Residue replacements in a minibinder against a DUF4124 domain protein

The target was a DUF4124 domain-containing protein from Noviherbaspirillum: MRTLLFSLTALLLCASGSSHAVYRCDADGKTSYSDQPCANARKLDITAAPPDAASNARRIEKEVADGKKQLQKLEADRQKQDAEAGRQRQRAARQQAALDKRCSSLERRQRLANEDAAAASGKAFDKARKKAGRANEAYEQECGDAKRVRPMQAS

The starting design was an 86-residue minibinder: SNFSPEQLYAFYRIVRENGEDLLAALDFIIRQFKRNAGLNISDEEIKKLLAEIEAKGPEKIIILAITGDSLLIKFEDGTAYILEKQ

Structure prediction before any mutation:
Amino acid sequence: MRTLLFSLTALLLCASGSSHAVYRCDADGKTSYSDQPCANARKLDITAAPPDAASNARRIEKEVADGKKQLQKLEADRQKQDAEAGRQRQRAARQQAALDKRCSSLERRQRLANEDAAAASGKAFDKARKKAGRANEAYEQECGDAKRVRPMQAS
Amino acid sequence: SNFSPEQLYAFYRIVRENGEDLLAALDFIIRQFKRNAGLNISDEEIKKLLAEIEAKGPEKIIILAITGDSLLIKFEDGTAYILEKQ
């Protein structure tokens, strides 16, 4: 649904003179209407009021009021959708930043545990290897490349 | 000279019922409403509105409503245009 709203502040002035005609002017194959007579103008008499002008005025005022309400609702709905989309993008960005921070920490722990295992000997060797294995698994479980990049090729 | 909202509506009805040029009539009506309500809209904005009405088809207007401070044009497809005094 596409709507344009034109709103301007204006100074209201009382007008005199209520009986007028509109002139139809045809020139170069184009029709125009004016309150000023032109060469070969055709006069349209618009001074006759409709028989139930008061009933018509109430209907017209209702239609204008209903149209204004519809436009306000559409603008409010659009603003709500834009705000919700913005909040969703912010939540996604915060979740990604938290994952990046967590994965940087797990990567450091993985490197340190692997270095300790590479340097260990004797009885300490088995313990250091198991600790490195757990650190490697923790990193892969939370930070595997597919979880930190665009979706993988179709599977 | 100033035309009342009722006179502008009567003019619109005459043009529509006689199959005359509705777009030319709306040009006159919008400019009269701008003058009467004292709107500060530009000639370019009026031309843009008229171009949009032309593209939709002025014969597809289902409501033309004019008061002292508002002009509403509503089309069959549900789109509407409002000019109003603020």

The site had two main parts. The binder's first two helices and nearby loops met a region of target strands and loops around V22, Y33 and I46, while its three strands lay against a target helix, from I60 to L71. All structures and binding effects described here were computed, not measured. Each mutant was built on the best design so far, called the parent, and compared with it.

The first mutant was N40Y+T79W+Q86S. In the binder, loop residue N40 had grazed target L8, T79 in the third strand had grazed target R2, and terminal Q86 had rested on target S7. The set was predicted to be tolerated, without a gain, so the parent stayed. The binder shifted and none of the new residues held a steady contact, suggesting that the old ones had mattered little.

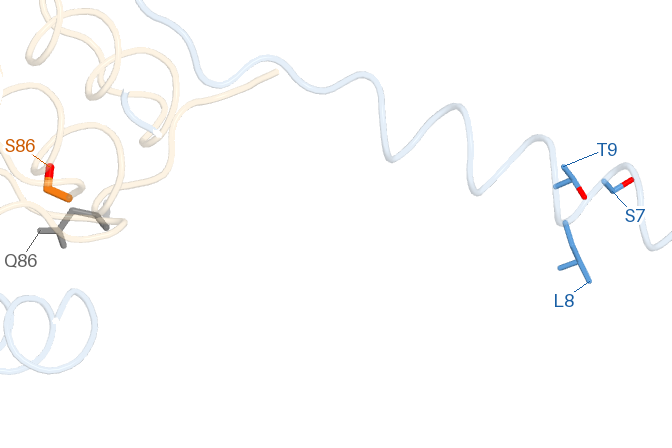
Q86S near target S7, L8 and T9, with the old side chain gray, the new one orange and target residues blue. Here and below, any dashes link polar atoms that lie close in one sampled model; the discussion ignores those that don't recur across predictions.

N40F+T67Y revisited position 40 and enlarged T67, a first-strand residue lying against target E61. Predicted binding was essentially unchanged. The pose shifted, F40 found no lasting partner, and Y67 both touched and hydrogen-bonded to target E61. An exposed hydrogen bond competes with water, which may explain the lack of benefit.

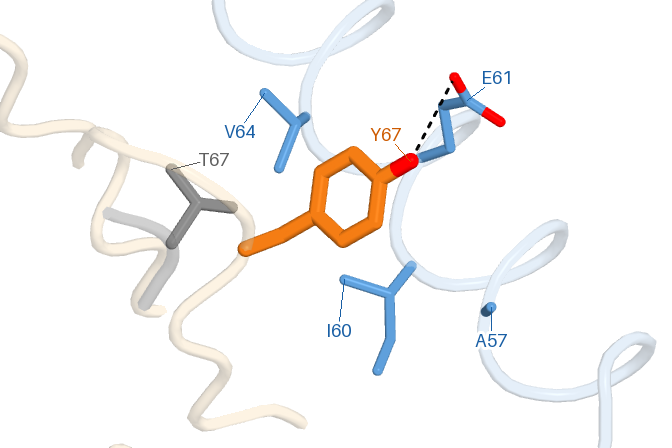
T67Y beside target A57, I60, E61 and V64.

In E6Y+G68P+I82L, neither E6 in the first helix nor G68 in a loop had made steady target contact, while I82 in the third strand had touched target K68 and L71. This mutant was predicted to improve binding and became the parent. Y6 reached target A53, L82 kept both partners, and binder L72 gained target G67. P68 stayed off the target but may have stiffened its loop. The credit could not be divided among the replacements.

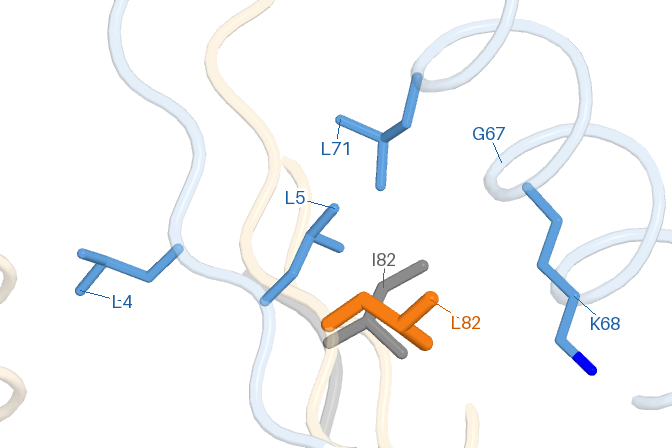
I82L with target L4, L5, G67, K68 and L71.

I63P put proline into the first strand, where isoleucine had leaned on target E63. The predicted effect was neutral, and the parent was kept. That contact disappeared, as did one between binder Q7 and target I46, so neither seemed essential.

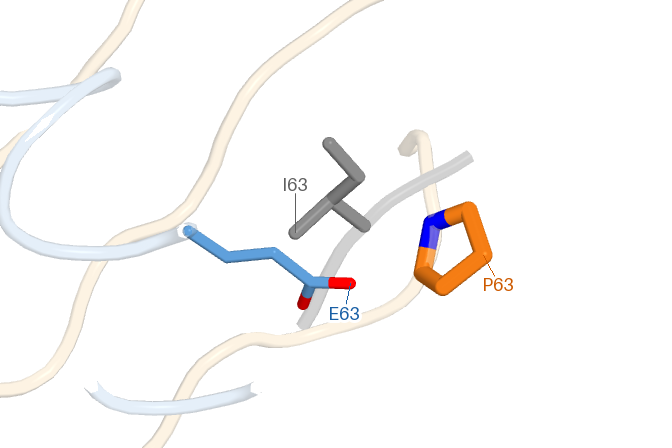
I63P opposite target E63.

N2Y changed a residue near the binder's N-terminus that had only brushed target H20 in this parent. It was expected to leave affinity about the same. Y2 made a backbone hydrogen bond to target H20, and binder S1 made one to target D35. Such bonds need no particular side chain, so the ring probably added little.

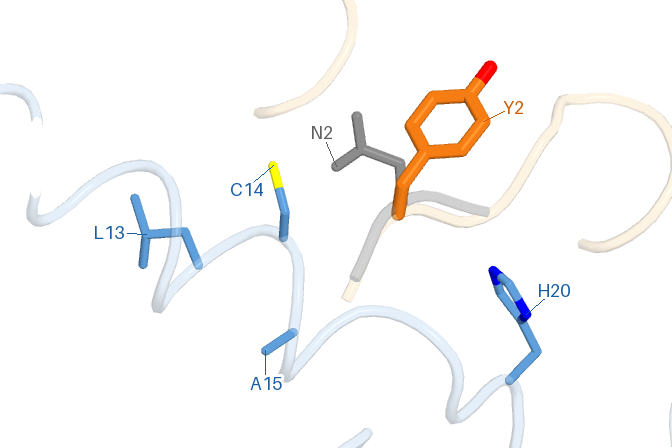
N2Y near target L13, C14, A15 and H20.

Next came E17D+F28L+G78S. E17 in the first helix had no steady partner, F28 in the second had covered target V22, Y33, S34 and D35, and G78 in the third strand had made a backbone hydrogen bond to target Q70. The combination was predicted to be damaging and was dropped. L28 retained only target Y33 and S34, S78 merely brushed target L74, and D17 made no steady contact. The binder shifted, gaining some contacts but losing others, including that of its V15 with target Y33 and the salt bridge from its R35 to target D35. Leucine may have been too small to fill in for the ring, though the lost bond at position 78 could also have contributed.

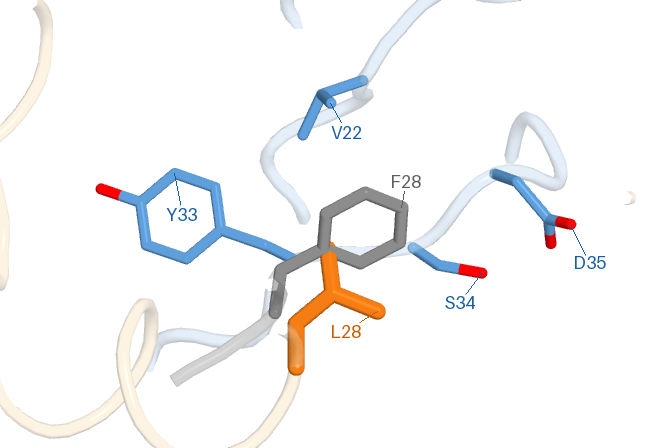
F28L against target V22, Y33, S34 and D35.

E17Q+N40Y altered two binder residues that had no steady hold on the target. Binding was predicted to be largely unaffected. Neither new side chain engaged, and binder K74 lost a hydrogen bond to target Q70. Aromatic rings at position 40 had repeatedly found nothing to settle against.

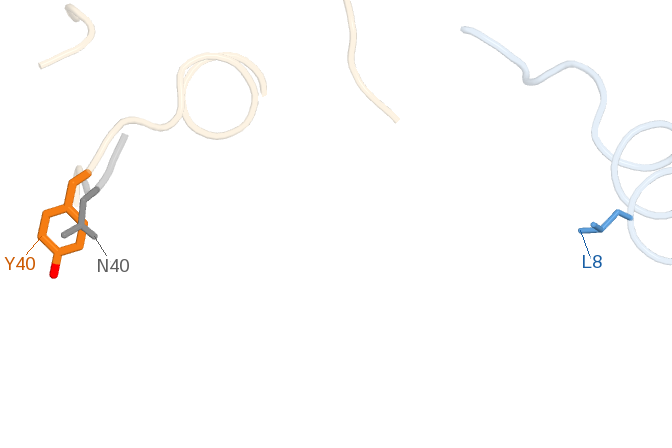
N40Y near target L8.

K85I replaced a lysine in the binder's tail that likewise lacked a regular partner. It was predicted to be tolerated but brought no advance. The isoleucine also stayed free, and a hydrophobic group generally helps only when it can be buried.

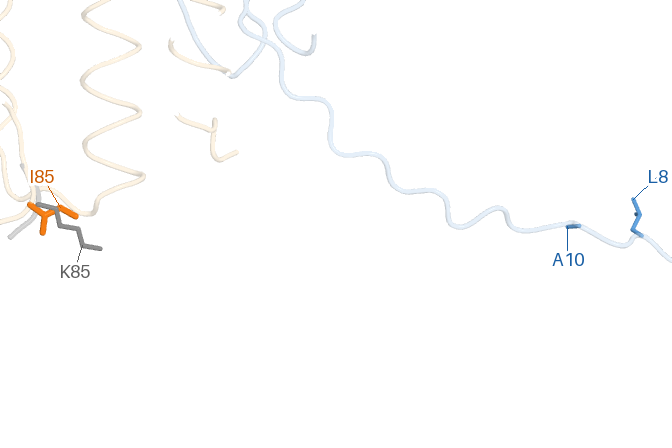
K85I near target L8 and A10.

Y9M changed a first-helix tyrosine that had hydrogen-bonded to target R59. This single replacement was expected to enhance affinity and was carried forward. M9 lay against target I60, and binder E20 gained packing against target R24, although binder Y6 and Q7 lost target A53 and I46, respectively. Flexible, nonpolar methionine probably gained more from covering an isoleucine than tyrosine had from an exposed polar bond.

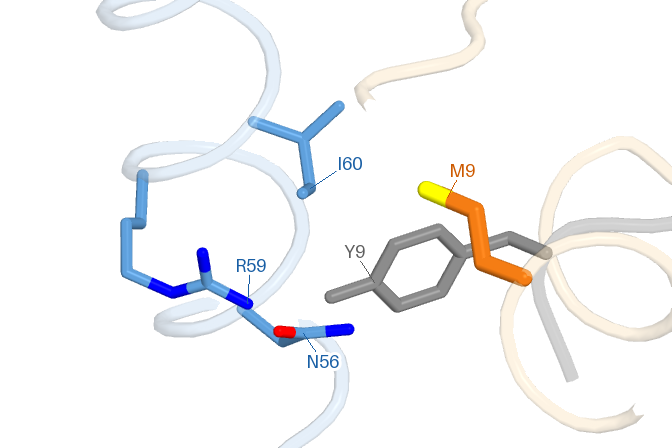
Y9M beside target N56, R59 and I60.

F11V+A80I shrank one side chain and enlarged another. F11 in the first helix had touched target V22, Y33, L44 and I46, and A80 in the third strand had touched target L71. The result was a predicted gain, making this the new parent. V11 kept only target V22, but binder Q7 and A10 now met target I46, and binder I14 met target L44. I80 spread across target G67, Q70 and L71. Binder F28 lost target D35, and binder G78 lost its bond to target Q70. Valine may have let the helix settle closer while isoleucine filled spare room, but neither was tested alone.

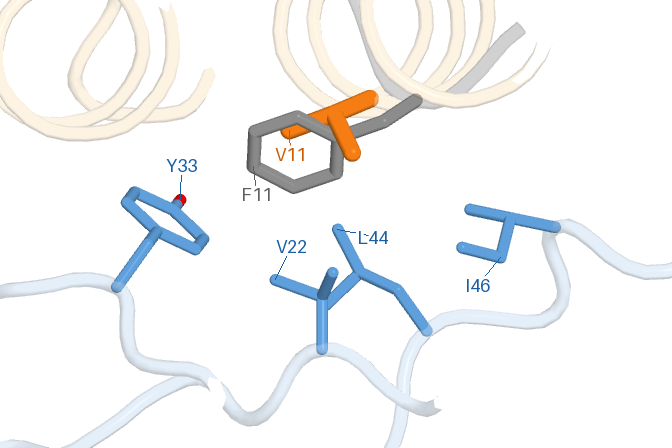
F11V with target V22, Y33, L44 and I46.

In A10Q+I66V, first-helix A10 had sat against target I46, and first-strand I66 had skimmed target I60. The pair was predicted to be neutral and was not adopted. Q10 kept target I46 and hydrogen-bonded to target T47, including its backbone, while V66 remained marginal. Binder Y6 also reached target A49. The new bonds may only have replaced bonds to water.

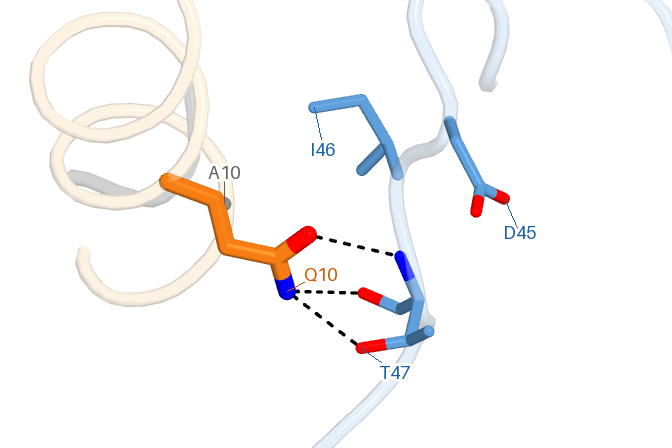
A10Q alongside target D45, I46 and T47.

A10Q+I41E+E52K combined the same alanine replacement with changes to loop residue I41 and third-helix E52, neither of which had steadily touched the target. A large loss was predicted. Q10 bonded as before, and E41 and K52 stayed off the target. Despite new contacts for binder Y6 and V11, binder M9 lost target I60 and binder T67 lost target E61 and V64. Since Q10 had just been tolerated, the charge changes were the likelier cause, perhaps because I41 supported the binder's own core.

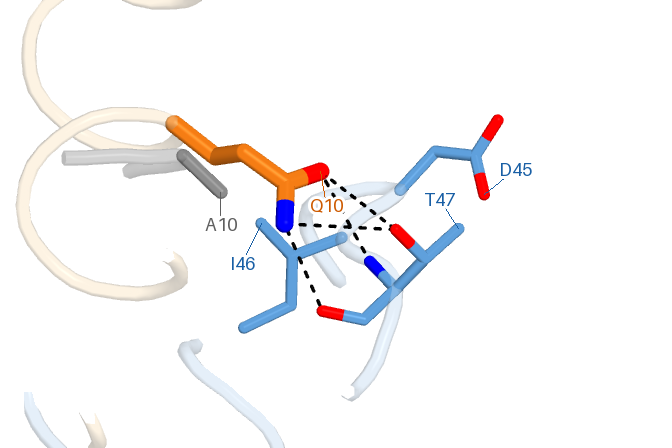
A10Q and the target segment D45, I46 and T47.

V15A+E20F addressed two neighbours of target Y33. V15 in the first helix had rested on it, while loop residue E20 had hydrogen-bonded to it and formed salt bridges with target R24 and R42. The mutant was predicted to impair binding and was set aside. A15 scarcely reached target Y33, and F20 only lay against target R24. Losing the charge pairing was a plausible cause, as was the thinner cover over the tyrosine.

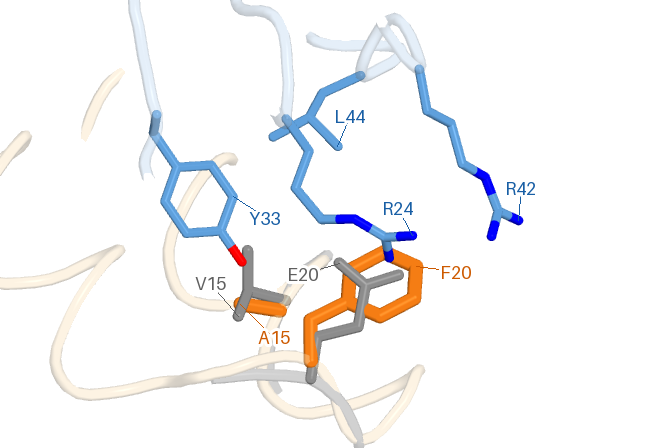
E20F and V15A with target R24, Y33, R42 and L44.

V11G+I14V+F28W changed first-helix V11 and I14, which had touched target V22 and L44 respectively, along with F28, which had covered target V22, Y33 and S34. It was expected to reduce affinity sharply. The complex could not be modelled reliably, so contacts offered no explanation. Glycine may have loosened the helix, valine may have left a gap, or tryptophan may have been too bulky.

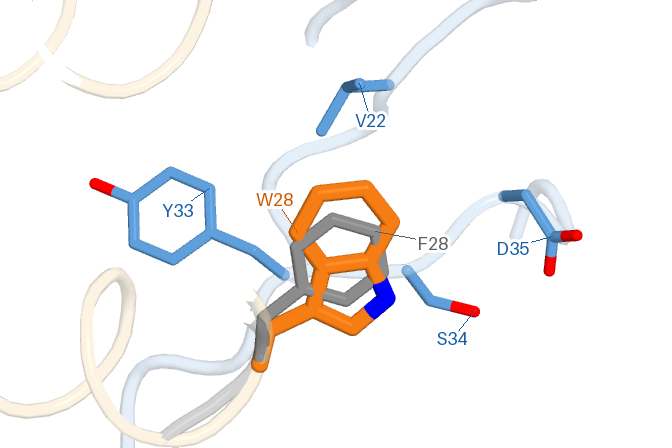
F28W with target V22, Y33, S34 and D35.

A10Q was then tested alone, again replacing the alanine beside target I46. Predicted binding stayed level with the parent's. The bonds to target T47 returned and binder Y6 met target A48 and A49, while binder E84 lost packing against target K68. Glutamine apparently fitted here without offering a net benefit.

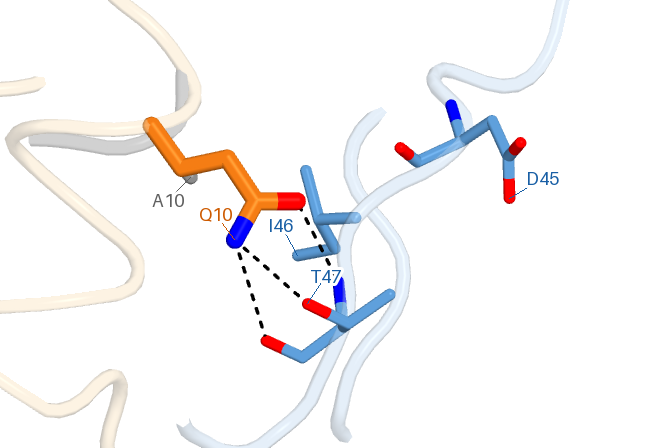
A10Q next to target D45, I46 and T47.

In Y6V+A25H+I66V, Y6 had rested on target P50, A25 in the second helix had sat against target Y33, and I66 had skimmed target I60. The set was predicted to be severely damaging, and no dependable binding arrangement emerged. Because I66V had been tolerated earlier alongside A10Q, the likelier causes were histidine crowding target Y33 or the removal of the ring at position 6.

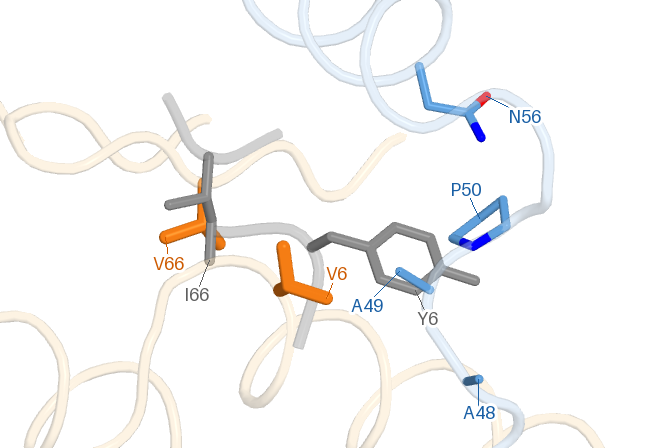
Y6V and I66V with target A48, A49, P50 and N56.

The best design overall was the parent established by F11V+A80I. It carried E6Y+Y9M+F11V+G68P+A80I+I82L and showed a large predicted gain over the start, with a confidently modelled interface.

Its sequence was: SNFSPYQLMAVYRIVRENGEDLLAALDFIIRQFKRNAGLNISDEEIKKLLAEIEAKGPEKIIILAITPDSLLIKFEDGTIYLLEKQ

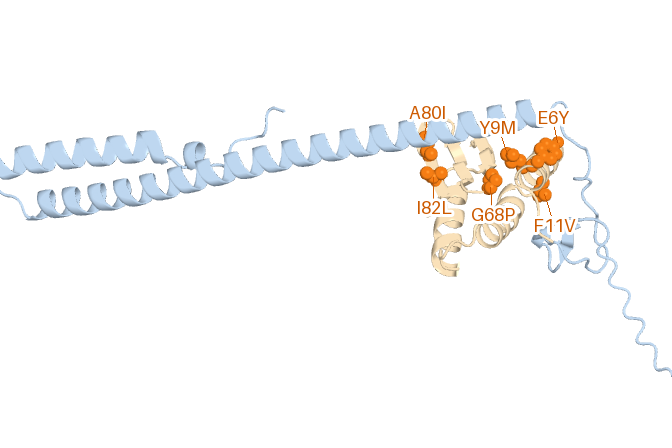
The final complex, with the target pale blue, the binder pale orange and side chains that differ from the start as orange spheres.

The predictions favored a binder that covered both parts of the site with well-fitted nonpolar side chains. Around target V22 and Y33, this meant phenylalanines at binder positions 3 and 28, valines at 11 and 15, and alanines at 24 and 25. Binder A10, I14 and Y6 followed target I46, L44 and P50, respectively. Along the target helix, the clearest preference was methionine over tyrosine at binder position 9, facing target I60, with binder L72, I80 and L82 covering the stretch from target V64 to L71. Acidic residues at binder positions 20 and 84 complemented target R24 and R42, and target K68, respectively.

The predictions argued against resizing binder F28, trimming the first helix's contact residues further, enlarging A25, removing the charge of E20 or making the charge changes at 41 and 52, although each warning came from a combined mutant. Extra hydrogen bonds at the rim and hydrophobic groups with no target surface to cover brought no predicted benefit.